Tuning an antibody against a bacterial DUF4440 protein

The starting design is an antibody Fv that sits across strands of a bacterial DUF4440 domain-containing protein, reaching a nearby loop and helix. All structures and binding outcomes here are computed predictions, not measurements.

Target sequence: MNGESMRFSEKWQTAFEARDRPAFCNLIDDDFEFIRHLSGTALGKEEIINIWTKDGPRPERRDYRIVYENDELLVSHQFIHFPNGSSESVLVVMLLKNGKLTRMETGATPMPS

Starting design: VH: QVQLQESGPGLVKPSETLSLTCTVSGFSVSDKYLHWVRQAPGKGLEWLGVIYYKGDTYYNTPFTSRLTISVDTSKNQFSLKLSSVTAADTAVYYCARQGSGVIDHWGQGTLVTVSS VL: EIVLTQSPDFQSVTPKEKVTITCRASQSILTVLHWYQQKPDQSPKLLIKHASELYSGIPSRFSGSGSGTDFTLTINSLEAEDAATYYCQQRYKLHTTFGQGTKLEIK

Co-folded model of the target and the binder:
Amino acid sequence: MNGESMRFSEKWQTAFEARDRPAFCNLIDDDFEFIRHLSGTALGKEEIINIWTKDGPRPERRDYRIVYENDELLVSHQFIHFPNGSSESVLVVMLLKNGKLTRMETGATPMPS
Amino acid sequence: QVQLQESGPGLVKPSETLSLTCTVSGFSVSDKYLHWVRQAPGKGLEWLGVIYYKGDTYYNTPFTSRLTISVDTSKNQFSLKLSSVTAADTAVYYCARQGSGVIDHWGQGTLVTVSS
Amino acid sequence: EIVLTQSPDFQSVTPKEKVTITCRASQSILTVLHWYQQKPDQSPKLLIKHASELYSGIPSRFSGSGSGTDFTLTINSLEAEDAATYYCQQRYKLHTTFGQGTKLEIK
Repeated sequence: MNGESMRFSEKWQTAFEARDRPAFCNLIDDDFEFIRHLSGTALGKEEIINIWTKDGPRPERRDYRIVYENDELLVSHQFIHFPNGSSESVLVVMLLKNGKLTRMETGATPMPS
Repeated sequence: QVQLQESGPGLVKPSETLSLTCTVSGFSVSDKYLHWVRQAPGKGLEWLGVIYYKGDTYYNTPFTSRLTISVDTSKNQFSLKLSSVTAADTAVYYCARQGSGVIDHWGQGTLVTVSS
Repeated sequence: EIVLTQSPDFQSVTPKEKVTITCRASQSILTVLHWYQQKPDQSPKLLIKHASELYSGIPSRFSGSGSGTDFTLTINSLEAEDAATYYCQQRYKLHTTFGQGTKLEIK
């Protein structure tokens, strides 16, 4: 229906749902870092694409909501259910430059089981 | 060609602030993660901290109260300030650039001696 | 903090020998382990990234392997210019760490 170019969030969601490695390679900057503040983990482009395109069970996103989006910033919230049965309430900040994701960081609150 | 060069005083008195500047060329300080690493004479490499211009600054735990890393985009420089120095802070100080998730370029290093 | 323990601390070596250096992480770091070479009075130089990927311009006698907690740097036919200190580094956590170093000297 929309004949205009897709927002980054729409391209991201399409790539994520399809486990589309070529799409992720085009959307993610080579200097990208994923920062999970809860664990202090920092992962680069290669590691995160492998995780997001891996076959089998993966985290299930529920009630995804875009808080704000422009050409430089995407902020979202969702609940994440992990394959091990745990869940989190997750705020996500994505920094964008020239249509590419340069940084993703998460603030996660563990949910009671 | 990517280049980084440290500059600053080579001698600092105890209790004063060590201040260094890294001037870069071949890339913008706003585009890369930028590190400071030091090496005491005869010792190994010790990571001090990292900055991403519009993101985060992260410091190694022993330095969180004394270390400040900052960026000056107009001069294409980033800097280190380490307060309340002692003889234990005598080291060669390196600035370094992170590309594609790994430190791929280092400055030449500058020796800073803390001595009365 | 992720501790990286290198072995050996020091080794006296002969040209053309095969030399093996190990790095052990205190917890799994996947393949997010990098190797640097530091010659006397020089800054470190990147050799191998992501455990096994040879950096551009590095001679093919250098290789790396490993994942998880156990990593190896190999120099297949040592040359005199390879006398240096070698460091492993992990960047799996924001708080990056270096191994203590392995010094190679020529006999």

With each chain numbered sequentially, light-chain Arg91 and heavy-chain Tyr33 and Gln98 converge on target Glu33. The light chain's third loop makes backbone hydrogen bonds to target Gly40 and Ala42, while its second faces the acidic target pair Glu46 and Glu47. The heavy chain forms salt bridges with target Asp31, Lys97 and Arg103.

Trial 1 combines heavy-chain Ser100→Gly and light-chain Tyr92→Trp. The serine has a backbone hydrogen bond with target Asp31, and the tyrosine rests against target Thr41 and Leu43. I'd call the pair a heavy loser for predicted binding. No reliable pose emerges. Glycine may loosen its loop, or tryptophan may be too bulky.

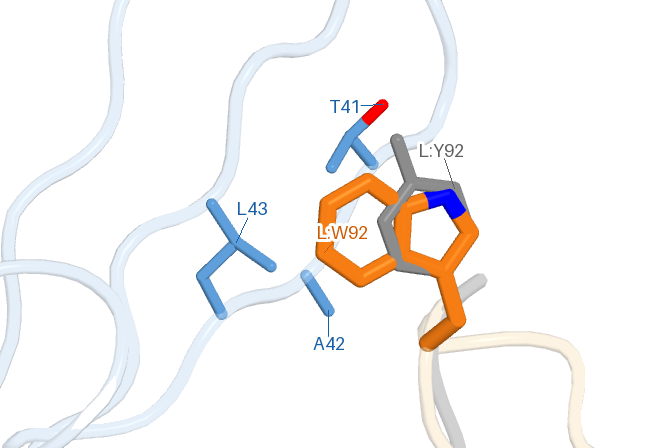
Light-chain Tyr92→Trp, overlaid on the earlier pose near target Thr41, Ala42 and Leu43, with the old side chain gray, the new one orange and the target blue. Dashes in these pictures mark polar contacts in a single prediction; a bond that most other predictions lack is treated as absent in the text.

Trial 2 makes light-chain Thr96→Arg, where threonine has no lasting target contact. If tested, it is expected to come out ahead of the start, so it becomes the best design so far. Arginine forms a salt bridge with target Glu33, which plausibly helps in this setting, though several heavy-chain contacts also rearrange.

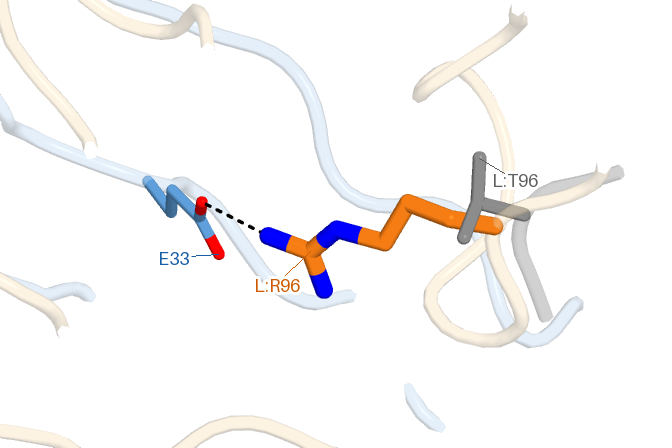
Light-chain Thr96→Arg beside target Glu33.

Trial 3 pairs heavy-chain Ser100→Leu with light-chain Arg96→Phe, replacing partners of target Asp31 and Glu33, respectively. According to the prediction, this variant binds far worse than the best design so far. It cannot be placed with confidence, perhaps because two greasy side chains now face acidic groups.

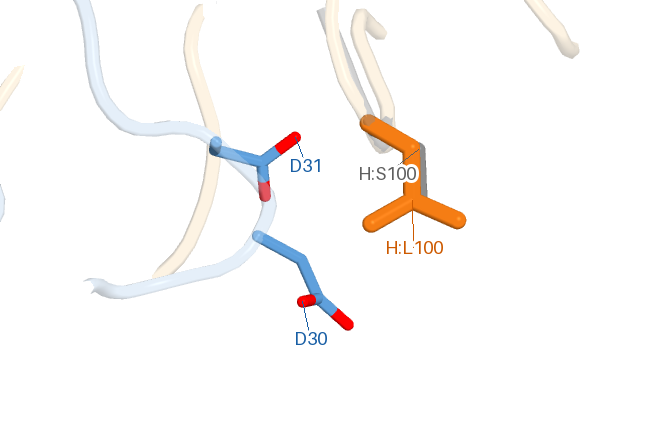
Heavy-chain Ser100→Leu, overlaid on the earlier pose near target Asp30 and Asp31.

Trial 4 makes light-chain Leu94→Ile and Arg96→Leu. Leu94 lies against target Ile35 and Ala42, and Arg96 pairs with target Glu33. With both mutations in place, predicted binding is stronger, and both are kept. Ile94 nestles against target Ile35 and Gly40, preserving the backbone bond. Leu96 makes no stable contact, but light-chain Arg91 takes up the salt bridge to Glu33, suggesting that one arginine there is enough.

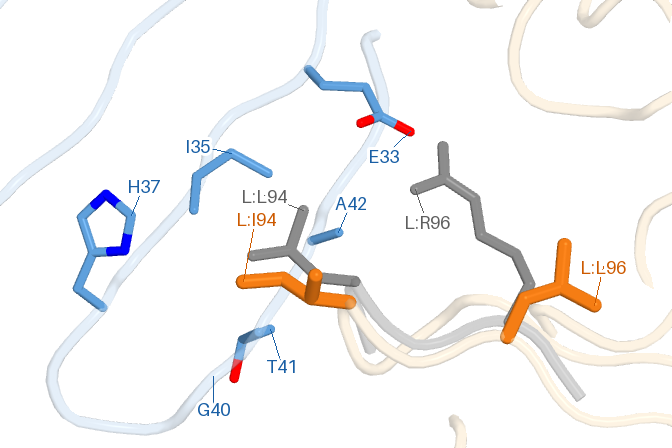
Light-chain Leu94→Ile and Arg96→Leu near target Glu33, Ile35 and Gly40.

Trial 5 tries heavy-chain Tyr33→Leu and light-chain Ile94→Asp. The tyrosine touches target Glu33 and hydrogen-bonds to target Arg103, while the isoleucine covers target Ile35. I'd call this a large predicted loss against the best design so far. No dependable pose appears, and putting a charge against hydrophobic Ile35 is one likely cost.

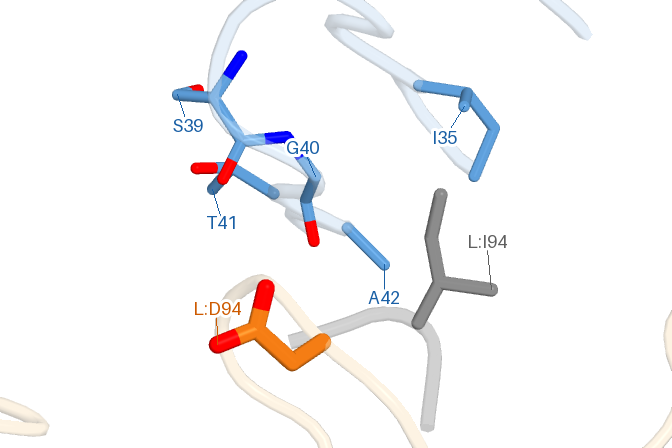
Light-chain Ile94→Asp, overlaid on the earlier pose near target Ile35 and Gly40.

Trial 6 makes heavy-chain Tyr58→Leu, replacing another hydrogen-bond partner of target Arg103. If tested, it is expected to finish about level with the best design so far, which stays unchanged. Leucine finds no steady partner, so that bond probably contributes little.

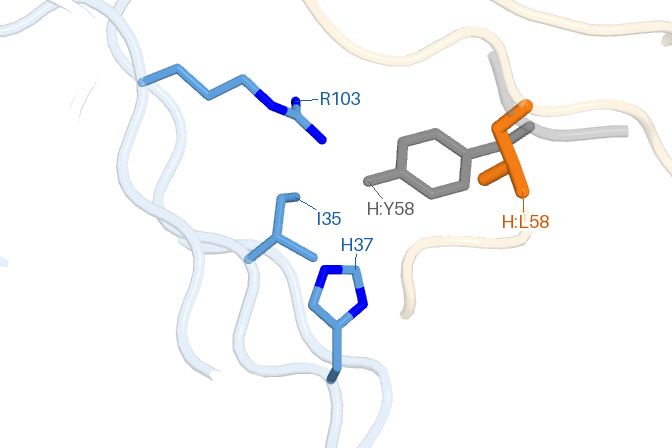
Heavy-chain Tyr58→Leu near target Ile35, His37 and Arg103.

Trial 7 combines light-chain Arg91→Ile and Lys93→Thr. The arginine pairs with target Glu33, while the lysine bonds to the target's Ser39 backbone and touches its Thr41. The prediction has this variant binding far worse than the best design so far. Its placement is uncertain, and the missing salt bridge is my main suspect.

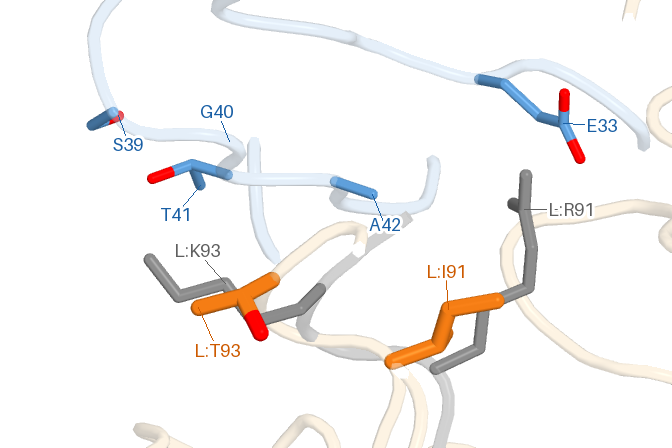
Light-chain Arg91→Ile and Lys93→Thr near target Glu33, Ser39 and Thr41.

Trial 8 makes heavy-chain Gln98→Thr and light-chain Tyr92→Phe. The glutamine hydrogen-bonds to target Glu33, and the tyrosine covers target Thr41 and Leu43. With these in place, modelled binding is weaker than for the best design so far. Phenylalanine preserves the tyrosine's contacts, but threonine only grazes target Asp31. That points toward the lost Glu33 bond, although neither mutation is tried alone.

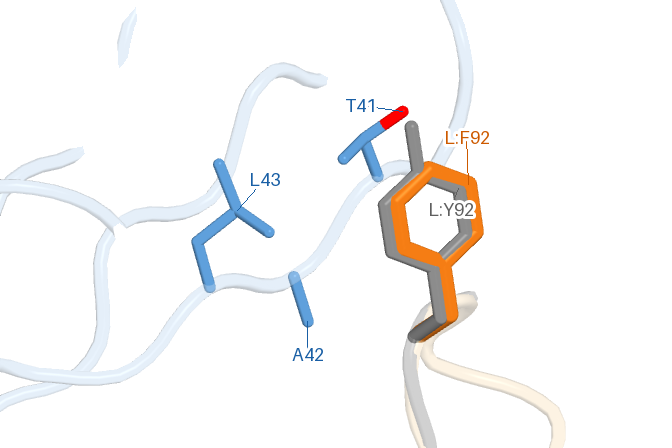
Light-chain Tyr92→Phe beside target Thr41, Ala42 and Leu43.

Trial 9 makes just light-chain Arg91→Asn, at the salt bridge to target Glu33. I'd call it a loser for predicted binding, far behind the best design so far. No convincing pose results. Asparagine is short and neutral, so the position appears to need arginine's reach, its charge or both.

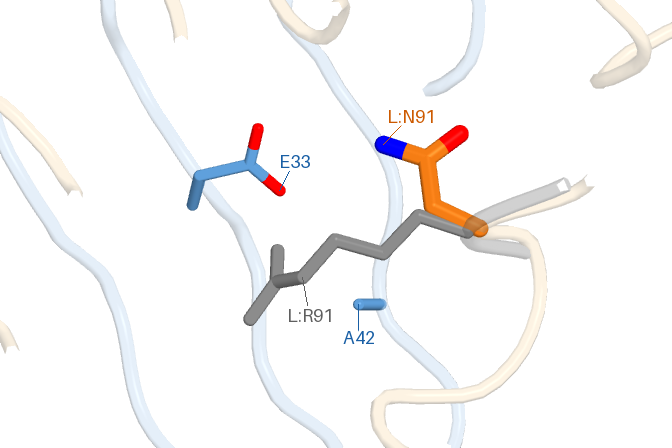
Light-chain Arg91→Asn near target Glu33 and Ala42.

Trial 10 pairs heavy-chain Tyr33→Met and Tyr58→His, replacing both tyrosines that hydrogen-bond to target Arg103. In a test, it is expected to roughly match the best design so far, and it is not kept. Methionine still leans on target Glu33, while histidine holds no regular contact. Both hydrogen bonds look dispensable.

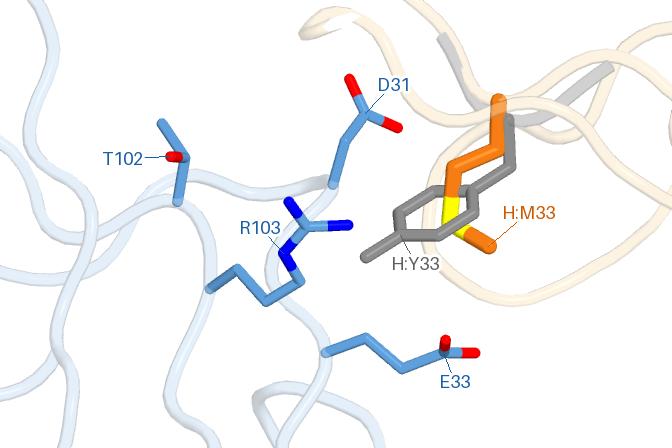
Heavy-chain Tyr33→Met near target Glu33 and Arg103.

Trial 11 combines heavy-chain Asp56→Gly and light-chain Arg91→Ile. The aspartate pairs with target Arg103 while sitting near the like-charged target Glu105, and the arginine pairs with target Glu33. According to the prediction, binding is far worse than for the best design so far. There is no trustworthy pose. Losing Arg91 could explain that alone, so we learn little about Asp56.

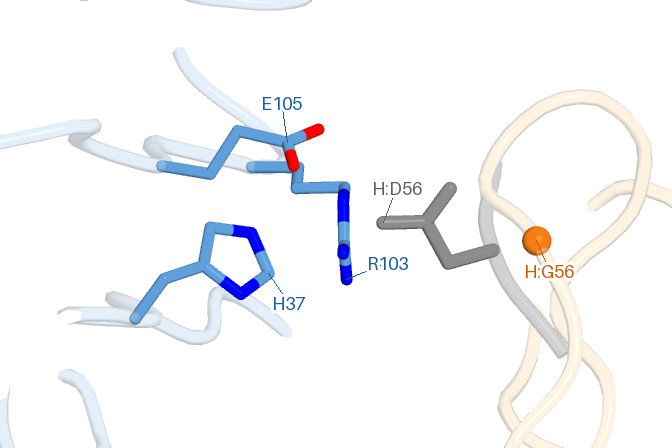
Heavy-chain Asp56→Gly, overlaid on the earlier pose near target Arg103 and Glu105.

Trial 12 makes light-chain His50→Arg and Lys93→Ser. The histidine by now only brushes target Glu47, and the lysine contacts target Ser39 and Thr41. With both in place, computed binding is stronger, giving a new best design so far. Arg50 forms a salt bridge with target Glu46, and Ser93 hydrogen-bonds to the backbone of target Gly40. A positive charge should suit the acidic helix, though either mutation could supply the gain.

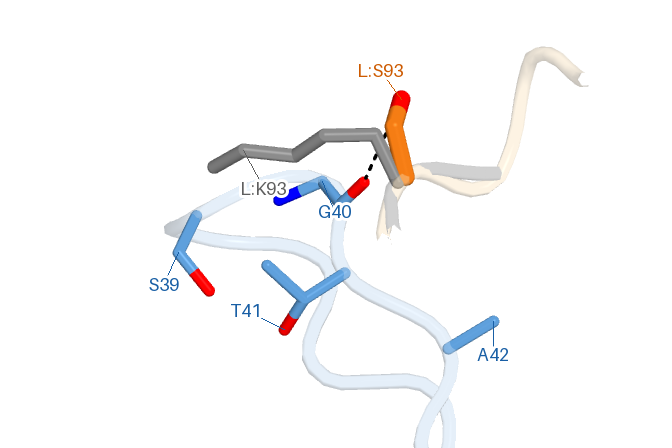
Light-chain Lys93→Ser beside target Ser39, Gly40 and Thr41.

Trial 13 tries heavy-chain Tyr33→Phe and light-chain Tyr92→Arg. The first tyrosine contacts target Glu33 and Arg103, the second target Thr41 and Leu43. I'd call this a major predicted setback from the best design so far. Phenylalanine touches both old partners without the hydrogen bond. Arginine keeps the backbone bond and Leu43 contact, but trades packing against Thr41 for a hydrogen bond. The ring at position 92 may matter, though these modest shifts hardly explain so large a drop.

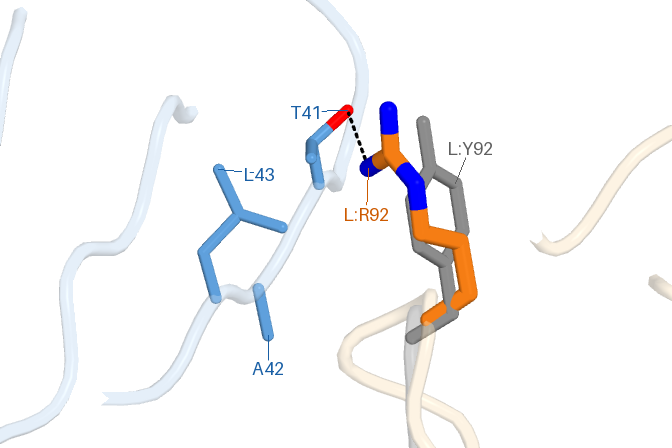
Light-chain Tyr92→Arg beside target Thr41, Ala42 and Leu43.

Trial 14 pairs heavy-chain Tyr33→Ser with light-chain Glu53→Gln. The tyrosine touches target Glu33 and Arg103, and the glutamate sits close to target Glu46. If tested, the pair is expected to beat the best design so far, and it is carried forward. Gln53 hydrogen-bonds to Glu46, probably turning repulsion into attraction. Ser33 has no persistent contact, but heavy-chain Tyr52 now engages Glu33 and Arg103, perhaps using the freed space.

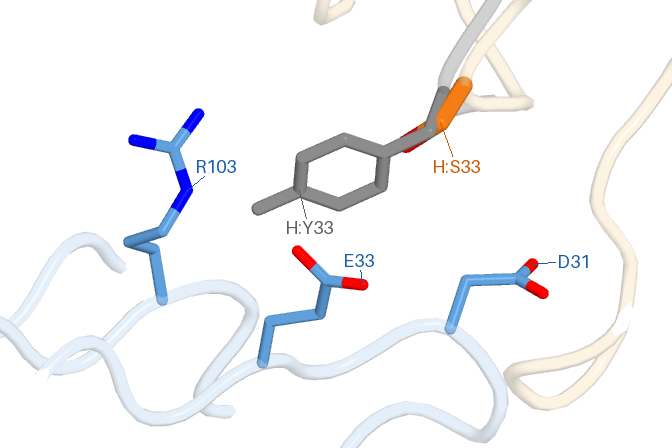
Heavy-chain Tyr33→Ser near target Asp31, Glu33 and Arg103.

Trial 15 makes light-chain Val32→Ala and Arg50→His. The valine rests on target Glu47, and the arginine now bridges both target Glu46 and Glu47. With these in place, predicted binding is weaker than for the best design so far. Alanine scarcely reaches Glu47, and histidine offers it only a hydrogen bond. Lost packing and lost charge may both count.

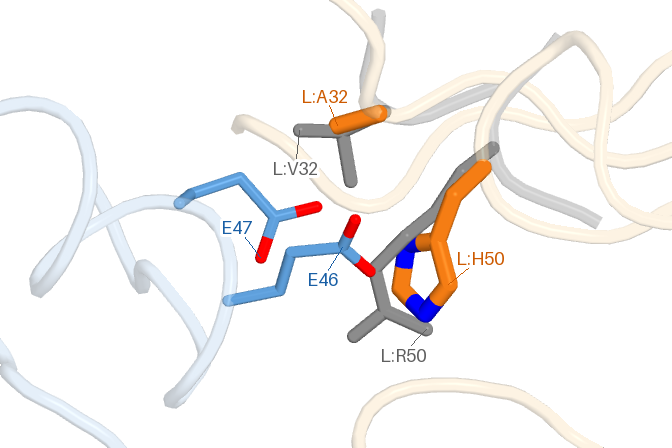
Light-chain Val32→Ala and Arg50→His beside target Glu46 and Glu47.

Trial 16 combines light-chain Val32→Ala, at the contact with target Glu47, and light-chain Leu96→Arg, where leucine has no steady partner. According to the prediction, this variant binds worse than the best design so far. Arg96 regains its salt bridge with target Glu33, while alanine again only skims Glu47. The lost packing may outweigh the bridge, or a second arginine may no longer help.

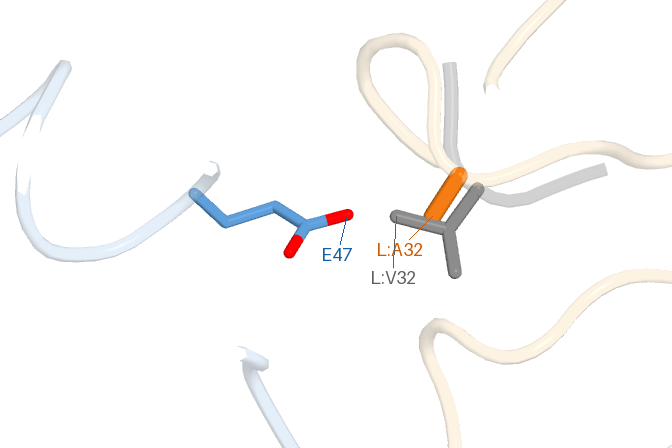
Light-chain Val32→Ala beside target Glu47.

The best design overall comes from trial 14. It carries heavy-chain Tyr33→Ser and light-chain His50→Arg, Glu53→Gln, Lys93→Ser, Leu94→Ile and Thr96→Leu. It is predicted to bind far better than the start, with a confidently modelled interface.

Final design: VH: QVQLQESGPGLVKPSETLSLTCTVSGFSVSDKSLHWVRQAPGKGLEWLGVIYYKGDTYYNTPFTSRLTISVDTSKNQFSLKLSSVTAADTAVYYCARQGSGVIDHWGQGTLVTVSS VL: EIVLTQSPDFQSVTPKEKVTITCRASQSILTVLHWYQQKPDQSPKLLIKRASQLYSGIPSRFSGSGSGTDFTLTINSLEAEDAATYYCQQRYSIHLTFGQGTKLEIK

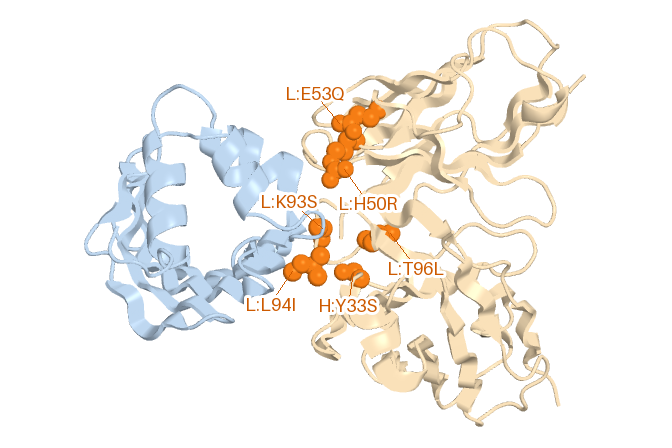
The final complex, with the target pale blue, the binder pale orange and side chains that differ from the start as orange spheres.

The predictions favor a binder that answers this target's acidic residues. Target Glu33 wants a long, positive side chain at light-chain 91, supported by hydrogen bonds from heavy-chain Gln98 and Tyr52. The target's Glu46 and Glu47 suit light-chain Arg50, a neutral Gln53 and the packing of Val32. Along the target's strands, the favored light-chain residues are an aromatic at 92, a small polar serine at 93 and a branched hydrophobe at 94.

Heavy-chain Asp31, Lys32 and Asp56 supply further salt bridges, though their individual worth is untested, while heavy-chain 33 and 58 tolerate change. Above all, the predictions argue against replacing light-chain Arg91. On the less direct evidence of paired mutations, they also discourage charges at light-chain 92 or 94, shorter side chains at light-chain 32 or heavy-chain 98, and glycine or leucine at heavy-chain 100.